# Substitutions in a minibinder against a DUF6985 domain-containing protein

The target is a DUF6985 domain-containing protein.

Target sequence: MMEFPLLGTLSHDADYDWLVSAPVAVPALDGLECEFLLEGYADDAHPEEFHEAVRRFLKAGPDMLRAAQQHIYYYYLDCARLAKSEKRDCPDIQHAAQLWDHLEFGAEILVRRRTNAEQGVYLVLECDCDWNEEDGLQIVFREGTHVSRVSAFDDFLSNQEVYGLAELDGIVYQSPG

Starting binder sequence: MDFKEDVQEILDRHENNPNLREFREHYIEYGRPDMTLDEFAEDYRERNGGKSLSFRRMKYLVRSKLDRRERRRERQ

In silico complex, binder last:
């Protein structure tokens, strides 16, 4: 049995080989209770980096999500353009601030490092969004609260991983080619 | 819910996603219409003598997409 600061006792999920918390209220998500899914934590050489990333995330205010807003809106605009070209319905979101009425936060927060990266613990928030019901939305937070990627949910932590281009590592939203 | 049809649609939409390669290869060989995702994953584990990090990540991604499809159907 392993204890994690602020999350309590973790249980092991043998199917995914990660550690899972009980639901914990996340203030930045208006108190939504989320399970935290810790991949690689048990054997990590620097477990305190996981503790600190989670602590920052749990202490974050609404400005954390606000930093993602324009990037999520760019994602929406690309989806809307594609829907129009394919003659499919898509919600009409006229201003970026309205996008929050068009998504729902998931209740699972994945916490892990990049597979091929040297540093940093990331948190992943998966959301449903009505402009791409098939692929959803993910918001990736580097080291707690820094929004580092916005995309369809594809299980990549950075655009460098997706496209194999080093210059995309700092890009939050990359329009697909 | 038809697991095979939903999984096939996911794999078709994401044929260029390398995170799904191992899952796709196993699914093509051994997927059956009456399997759940958990049963399919256990079949993989049994045939391959253990865990694959790539396969576990792919299972989570596929589960997330299946759950999203189910929530969408419930809203209809």
């Amino acid at each position: 049995m392993m204890e994690f600061p602020l999350l309590g006792t973790l249980s092991h999920d043998a199917d995914y080989d990660w550690l899972v918390s009980a639901p914990v209220a996340v203030p930045a998500l208006d108190g939504l209770e989320c399970e935290f899914l810790l991949e690689g934590y048990a054997d990590d050489a620097h477990p305190e980096e996981f503790h600190e990333a989670v602590r920052r995330f749990l202490k974050a205010g609404p400005d954390m999500l606000r930093a993602a807003q324009q990037h999520i809106y760019y994602y929406y605009l690309d989806c809307a353009r594609l829907a129009k070209s394919e003659k499919r319905d898509c919600p009409d979101i006229q201003h970026a601030a309205q996008l929050w009425d068009h998504l729902e936060f998931g209740a699972e927060i994945l916490v892990r490092r990049r597979t091929n990266a040297e540093q940093g613990v990331y948190l992943v928030l998966e959301c449903d969004c009505d402009w791409n019901e098939e692929d959803g939305l993910q918001i990736v937070f580097r080291e707690g609260t820094h929004v580092s990627r916005v995309s369809a949910f594809d299980d990549f932590l950075s655009n460098q991983e997706v496209y194999g281009l080093a210059e995309l590592d700092g890009i939050v939203y990359q329009s697909p080619g | 819910m038809d697991f095979k049809e939903d999984v096939q649609e996911i794999l078709d939409r994401h044929e260029n996603n390398p995170n799904l390669r191992e899952f796709r290869e196993h699914y093509i060989e051994y997927g059956r219409p009456d399997m759940t995702l958990d049963e399919f994953a256990e079949d993989y584990r049994e045939r391959n003598g253990g865990k694959s990090l790539s396969f576990r990540r792919m299972k989570y991604l596929v589960r997330s997409k299946l759950d999203r499809r189910e929530r969408r159907r419930e809203r209809q």

Every structure and every verdict on binding here comes from prediction, not measurement.

## R13P and R75I

With R13P and R75I in the binder, the modelled interface deteriorates sharply, and the starting design remains the parent sequence. In it, R13 on helix 1 forms salt bridges with target E134 and D135, and R75 on helix 4 pairs with target E133. The mutant cannot be placed reliably, perhaps because it loses these charges or because proline disturbs helix 1.

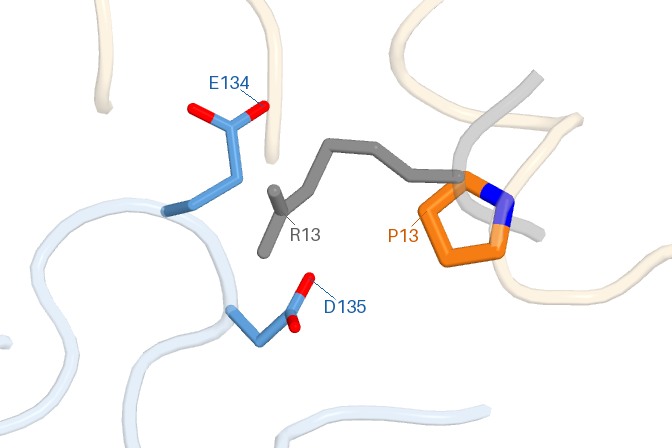
R13P near target E134 and D135, with the old side chain gray, the new one orange and target residues blue. Here and below, any dashes link polar atoms that lie close in one sampled model; the text counts only contacts that most of the models share.

## K65F and D67R

The helix 4 substitutions K65F and D67R improve the modelled interface, and both enter the parent sequence. Position 65 trades a salt bridge with target D135 for packing against it. D67 had no lasting contact, whereas R67 pairs with target E108. Replacing an acid with a base plausibly suits this acidic surface, though either substitution could be responsible.

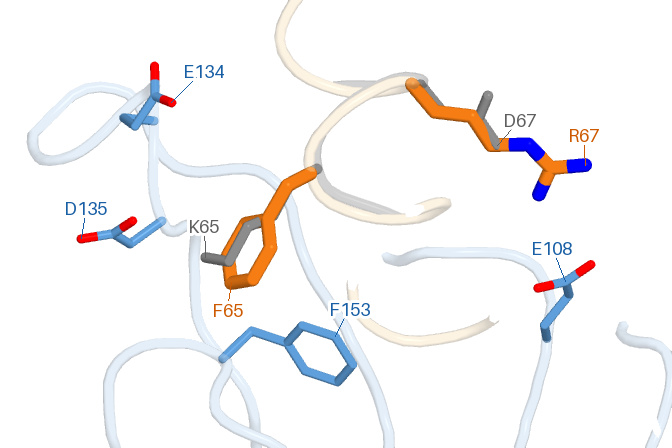
K65F and D67R with target E108, E134, D135 and F153.

## G50P and R71K

G50P and R71K together improve the modelled interface and are carried forward. Loop position 50 makes no stable target contact either way, although proline may stiffen the loop. K71 keeps the arginine's salt bridge to target D128 and adds one to E104. Meanwhile, binder R67 moves from target E108 to E126 and D128.

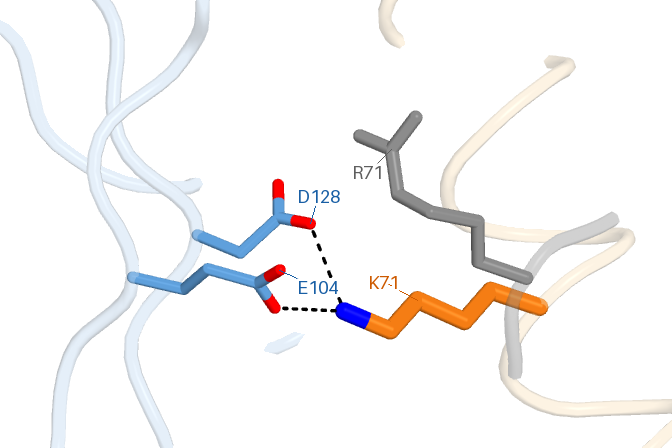
R71K beside target E104 and D128.

## R13E and R72G

In the R13E and R72G mutant, the modelled interface deteriorates severely. The parent's R13 pairs with target D135, while R72 lies against target E133 and pairs with E134. No dependable arrangement emerges for the mutant. Glutamate probably meets repulsion from this acidic loop, and glycine may loosen helix 4 as well as removing a charge.

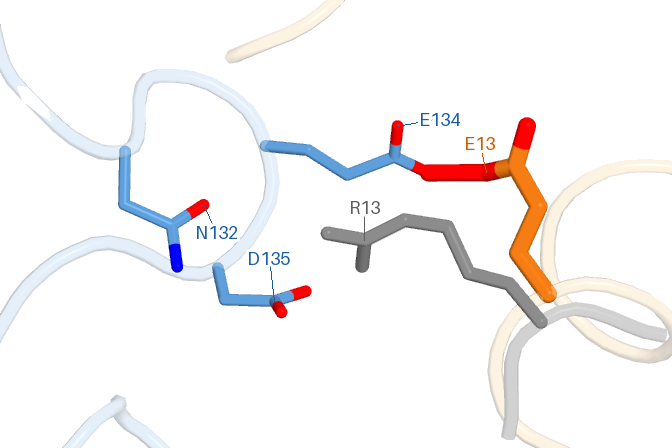
R13E beside target N132, E134 and D135.

## L61F and R75P

Introducing L61F and R75P makes the modelled interface deteriorate. On helix 4, F61 retains leucine's packing against target F153 and D154 but not D155, and P75 gives up the salt bridge to target E133. Binder H14 and N19 also lose hydrogen bonds, suggesting a disturbance beyond the substituted sites.

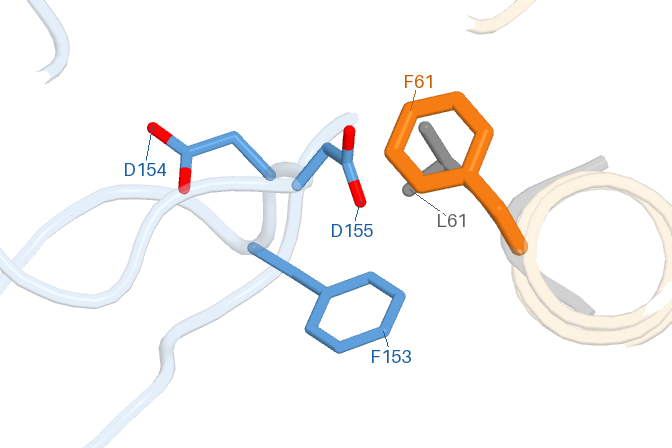
L61F with target F153, D154 and D155.

## N17F and K71F

N17F with K71F brings a large deterioration of the modelled interface, leaving the binder's placement uncertain. In the parent sequence, loop residue N17 only grazes target D154 and F156, while K71 bridges target E104 and D128. Phenylalanine cannot replace that charge pairing and may be too bulky at position 17.

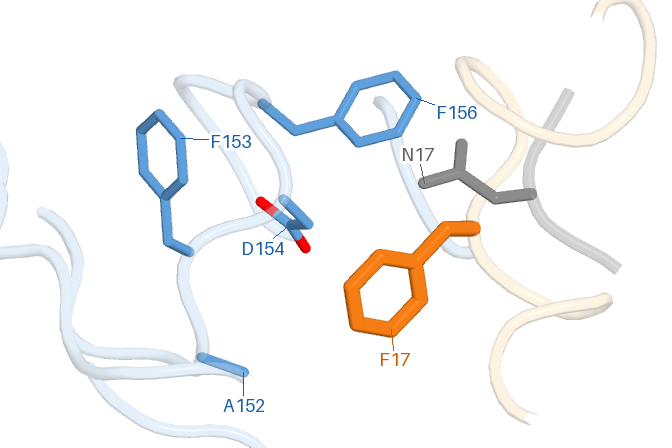
N17F near target A152, F153, D154 and F156.

## R56Q and R63I

When R56Q and R63I are combined, the modelled interface deteriorates greatly. Both new helix 4 side chains touch target Y16. However, position 56 loses its hydrogen bond to that residue's backbone and its salt bridge to target D17, and position 63 no longer pairs with target E108. Packing alone seems a poor replacement.

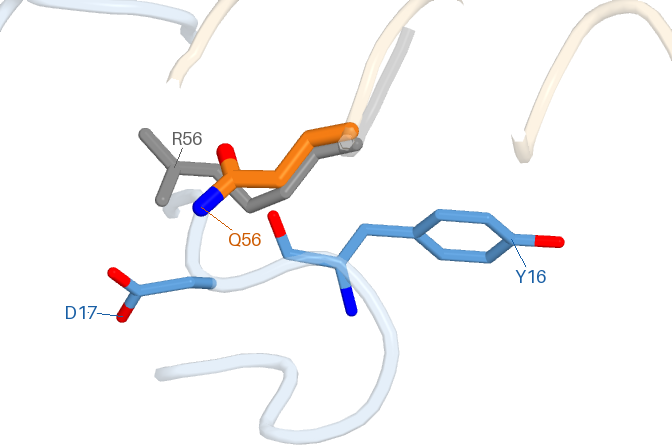
R56Q beside target Y16 and D17.

## N19V and K59P

The modelled interface of the N19V and K59P mutant deteriorates. N19, on helix 2, hydrogen-bonds to the backbone of target D155 and rests against F156; valine does neither. P59 still touches target Y16, but proline may distort helix 4, where binder R56 and L61 each lose some packing.

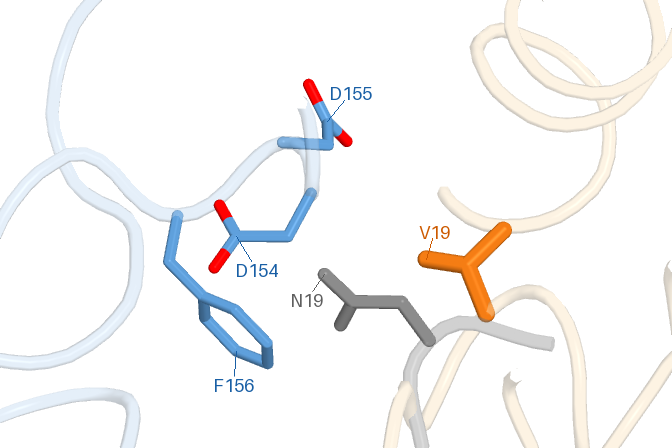
N19V near target D154, D155 and F156.

## L53N and R57W

L53N and R57W cause the modelled interface to deteriorate. Both helix 4 positions let go of target E39, which L53 had packed against and R57 had held by a salt bridge. Tryptophan spreads over target W18, L110, R112 and D155 and removes the like-charge approach to R112, apparently without making up the loss.

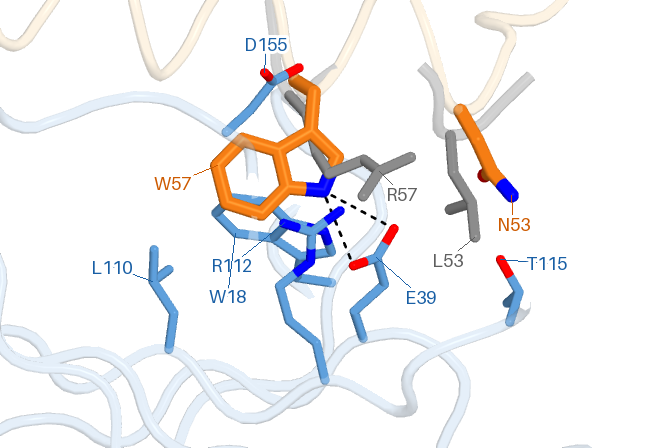
R57W and L53N among target W18, E39, L110, R112, T115 and D155.

## L53Y and R72N

With L53Y and R72N, the modelled interface deteriorates. Y53 keeps the packing against target E39 and adds a hydrogen bond to it. N72 still touches target E133 but forms no salt bridge to E134, a loss that may outweigh the new bond.

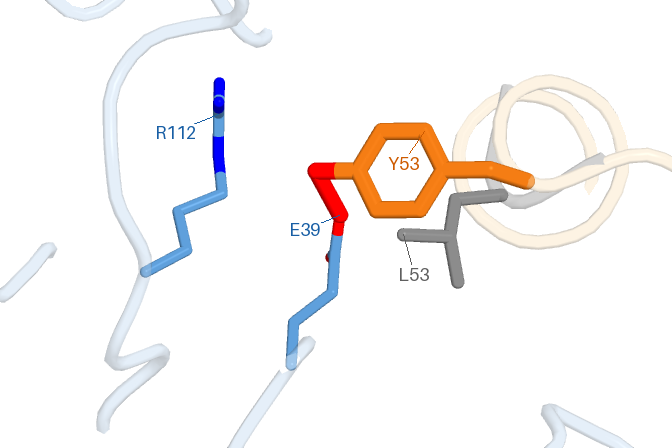
L53Y beside target E39 and R112.

## R21A and Y27F

R21A and Y27F improve the modelled interface greatly, and both join the parent sequence. Neither helix 2 position holds a target contact before or after, so direct contacts do not explain the gain. Elsewhere, binder N17 engages target D155 and F156, and binder K51 pairs with target D15, while binder H14, P18 and N19 each give up an interaction. The binder's helices may have settled differently.

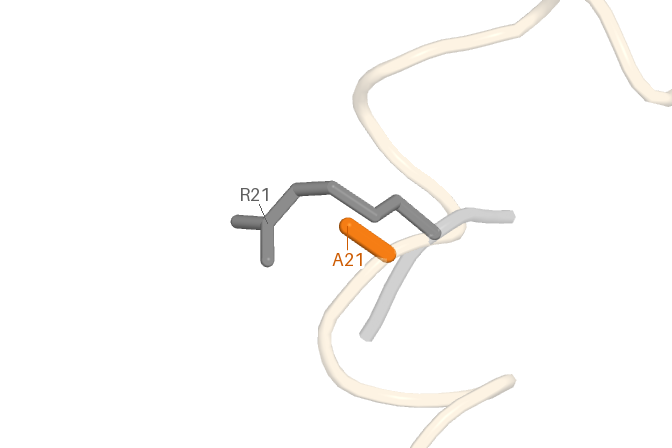
R21A, with no target residue near enough to be drawn.

## R57Q and R68S

Under R57Q and R68S, the modelled interface deteriorates steeply, and no credible docking is found. The parent's R57 pairs with target E39 and hydrogen-bonds to T115. Further along helix 4, R68 bridges target E126 and D128 and bonds to the E134 backbone. Both replacements are neutral, and serine probably lacks the reach for these partners.

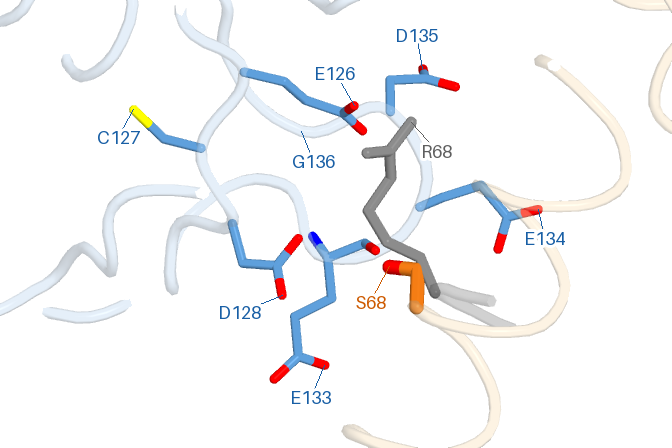
R68S laid onto the parent's pose, with target E126 to D128 and E133 to G136.

## R56K and K59Y

Pairing R56K with K59Y makes the modelled interface deteriorate sharply. K56 preserves the salt bridge to target D17 but not the hydrogen bond to the Y16 backbone. Y59 lies against target W18, abandoning lysine's contact with Y16 and its salt bridge to D15. Binder K51 also loses its pairing with target D15. Charge at position 56 alone seems insufficient to hold this region.

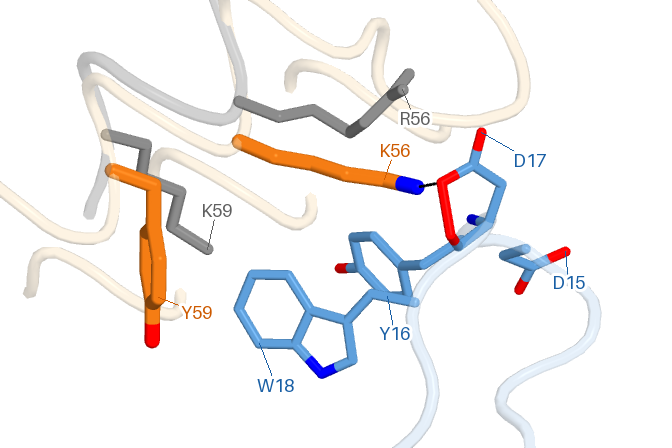
R56K and K59Y with target D15, Y16, D17 and W18.

## R56Q and R69H

The R56Q and R69H mutant shows a severe deterioration of the modelled interface. Q56 again keeps only its packing against target Y16. On helix 4, H69 merely brushes target E134, where arginine had formed a salt bridge. Shorter, largely uncharged side chains probably serve both acidic sites poorly.

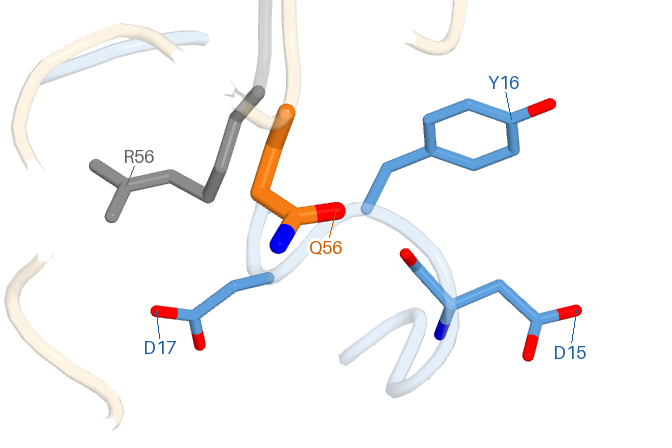
R56Q near target D15, Y16 and D17.

## R63K and R68Q

After R63K and R68Q, the modelled interface deteriorates greatly, and the binder has no reliable position. Lysine keeps the charge with which R63 meets target E108, but has less reach. Glutamine can donate hydrogen bonds yet cannot reproduce the salt bridges from R68 to target E126 and D128. Either change could contribute.

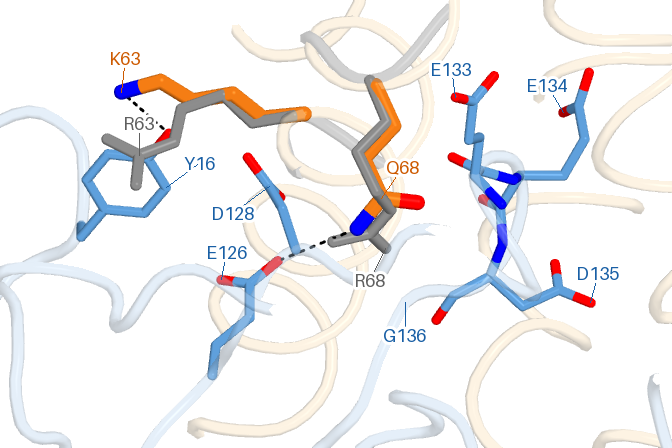
R68Q and R63K with target Y16, E126, D128 and E133 to G136.

## K51Y and F65R

K51Y and F65R leave the modelled interface essentially unchanged, and the parent sequence is kept. Loop residue 51 exchanges its salt bridge with target D15 for a hydrogen bond to that residue's backbone and packing against Y16. R65 pairs with target D135 and bonds to the backbone of F153, against which phenylalanine had packed. Binder R56 loses its salt bridge to target D17, so gains and losses may cancel.

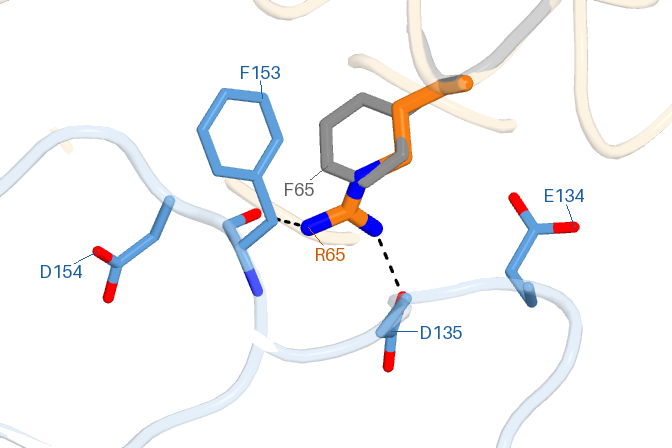
F65R among target E134, D135, F153 and D154.

## R13Y and R57E

With R13Y and R57E, the modelled interface deteriorates drastically, and no trustworthy complex is predicted. Tyrosine removes the charge that paired R13 with target D135. Glutamate at position 57 might suit target R112, but it also faces target E39, arginine's former partner, where repulsion is likely.

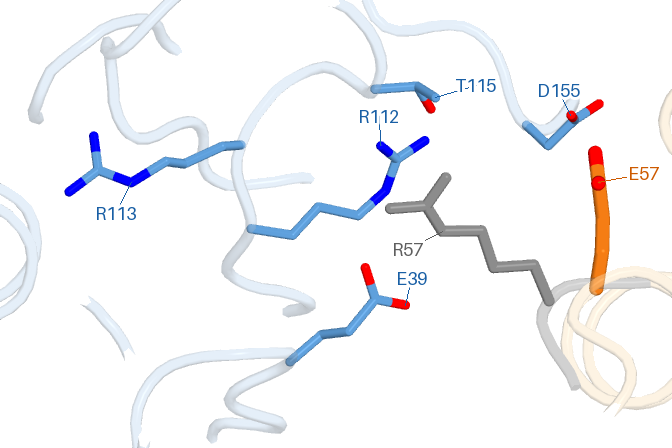
R57E laid onto the parent's pose, near target E39, R112, R113, T115 and D155.

## What the target asks of a binder

The best design carries R21A, Y27F, G50P, K65F, D67R and R71K, and its modelled interface is confidently predicted and greatly improved over the start.

Final sequence: MDFKEDVQEILDRHENNPNLAEFREHFIEYGRPDMTLDEFAEDYRERNGPKSLSFRRMKYLVRSFLRRREKRRERQ

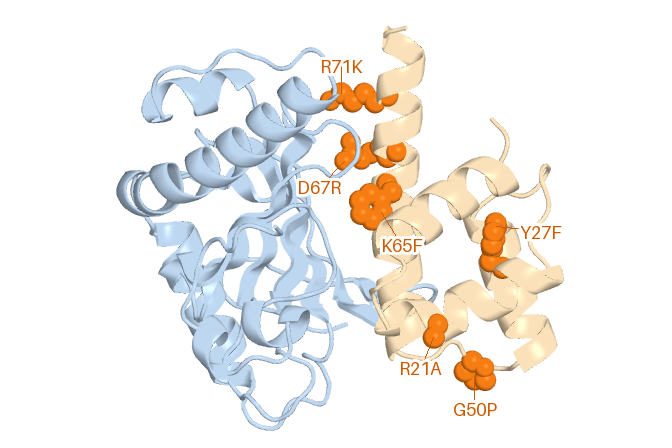
The final complex, with the target pale blue, the binder pale orange and side chains that differ from the start as orange spheres.

The predictions favor long, positively charged side chains along binder helix 4, facing the target's acids. Binder R56, R57 and R63 meet target D17, E39 and E108, respectively. Binder R67 and R68 share target E126 and D128, and binder K71 spans target E104 and D128. The target's E133 to D135 loop takes binder R69, R72 and R75, along with R13 from helix 1, while target D15 takes binder K51 and K59. Arginine appears especially apt at positions 56 and 68, where it also bonds to the target backbone.

Between these charges, binder Y60, L61 and F65 pack around target F153, although Y60 is untested and position 65 can also accommodate arginine. Small polar residues at binder positions 17 and 19 supply hydrogen bonds to target D155. Away from the interface, the predictions favor A21 together with F27.

The predictions disfavor mutants that neutralize or reverse the interfacial arginines, put proline within a helix, or trade salt bridges for aromatic bulk at positions 57, 59 or 71. Because every mutant carries a pair of substitutions, these preferences for single positions remain inferences.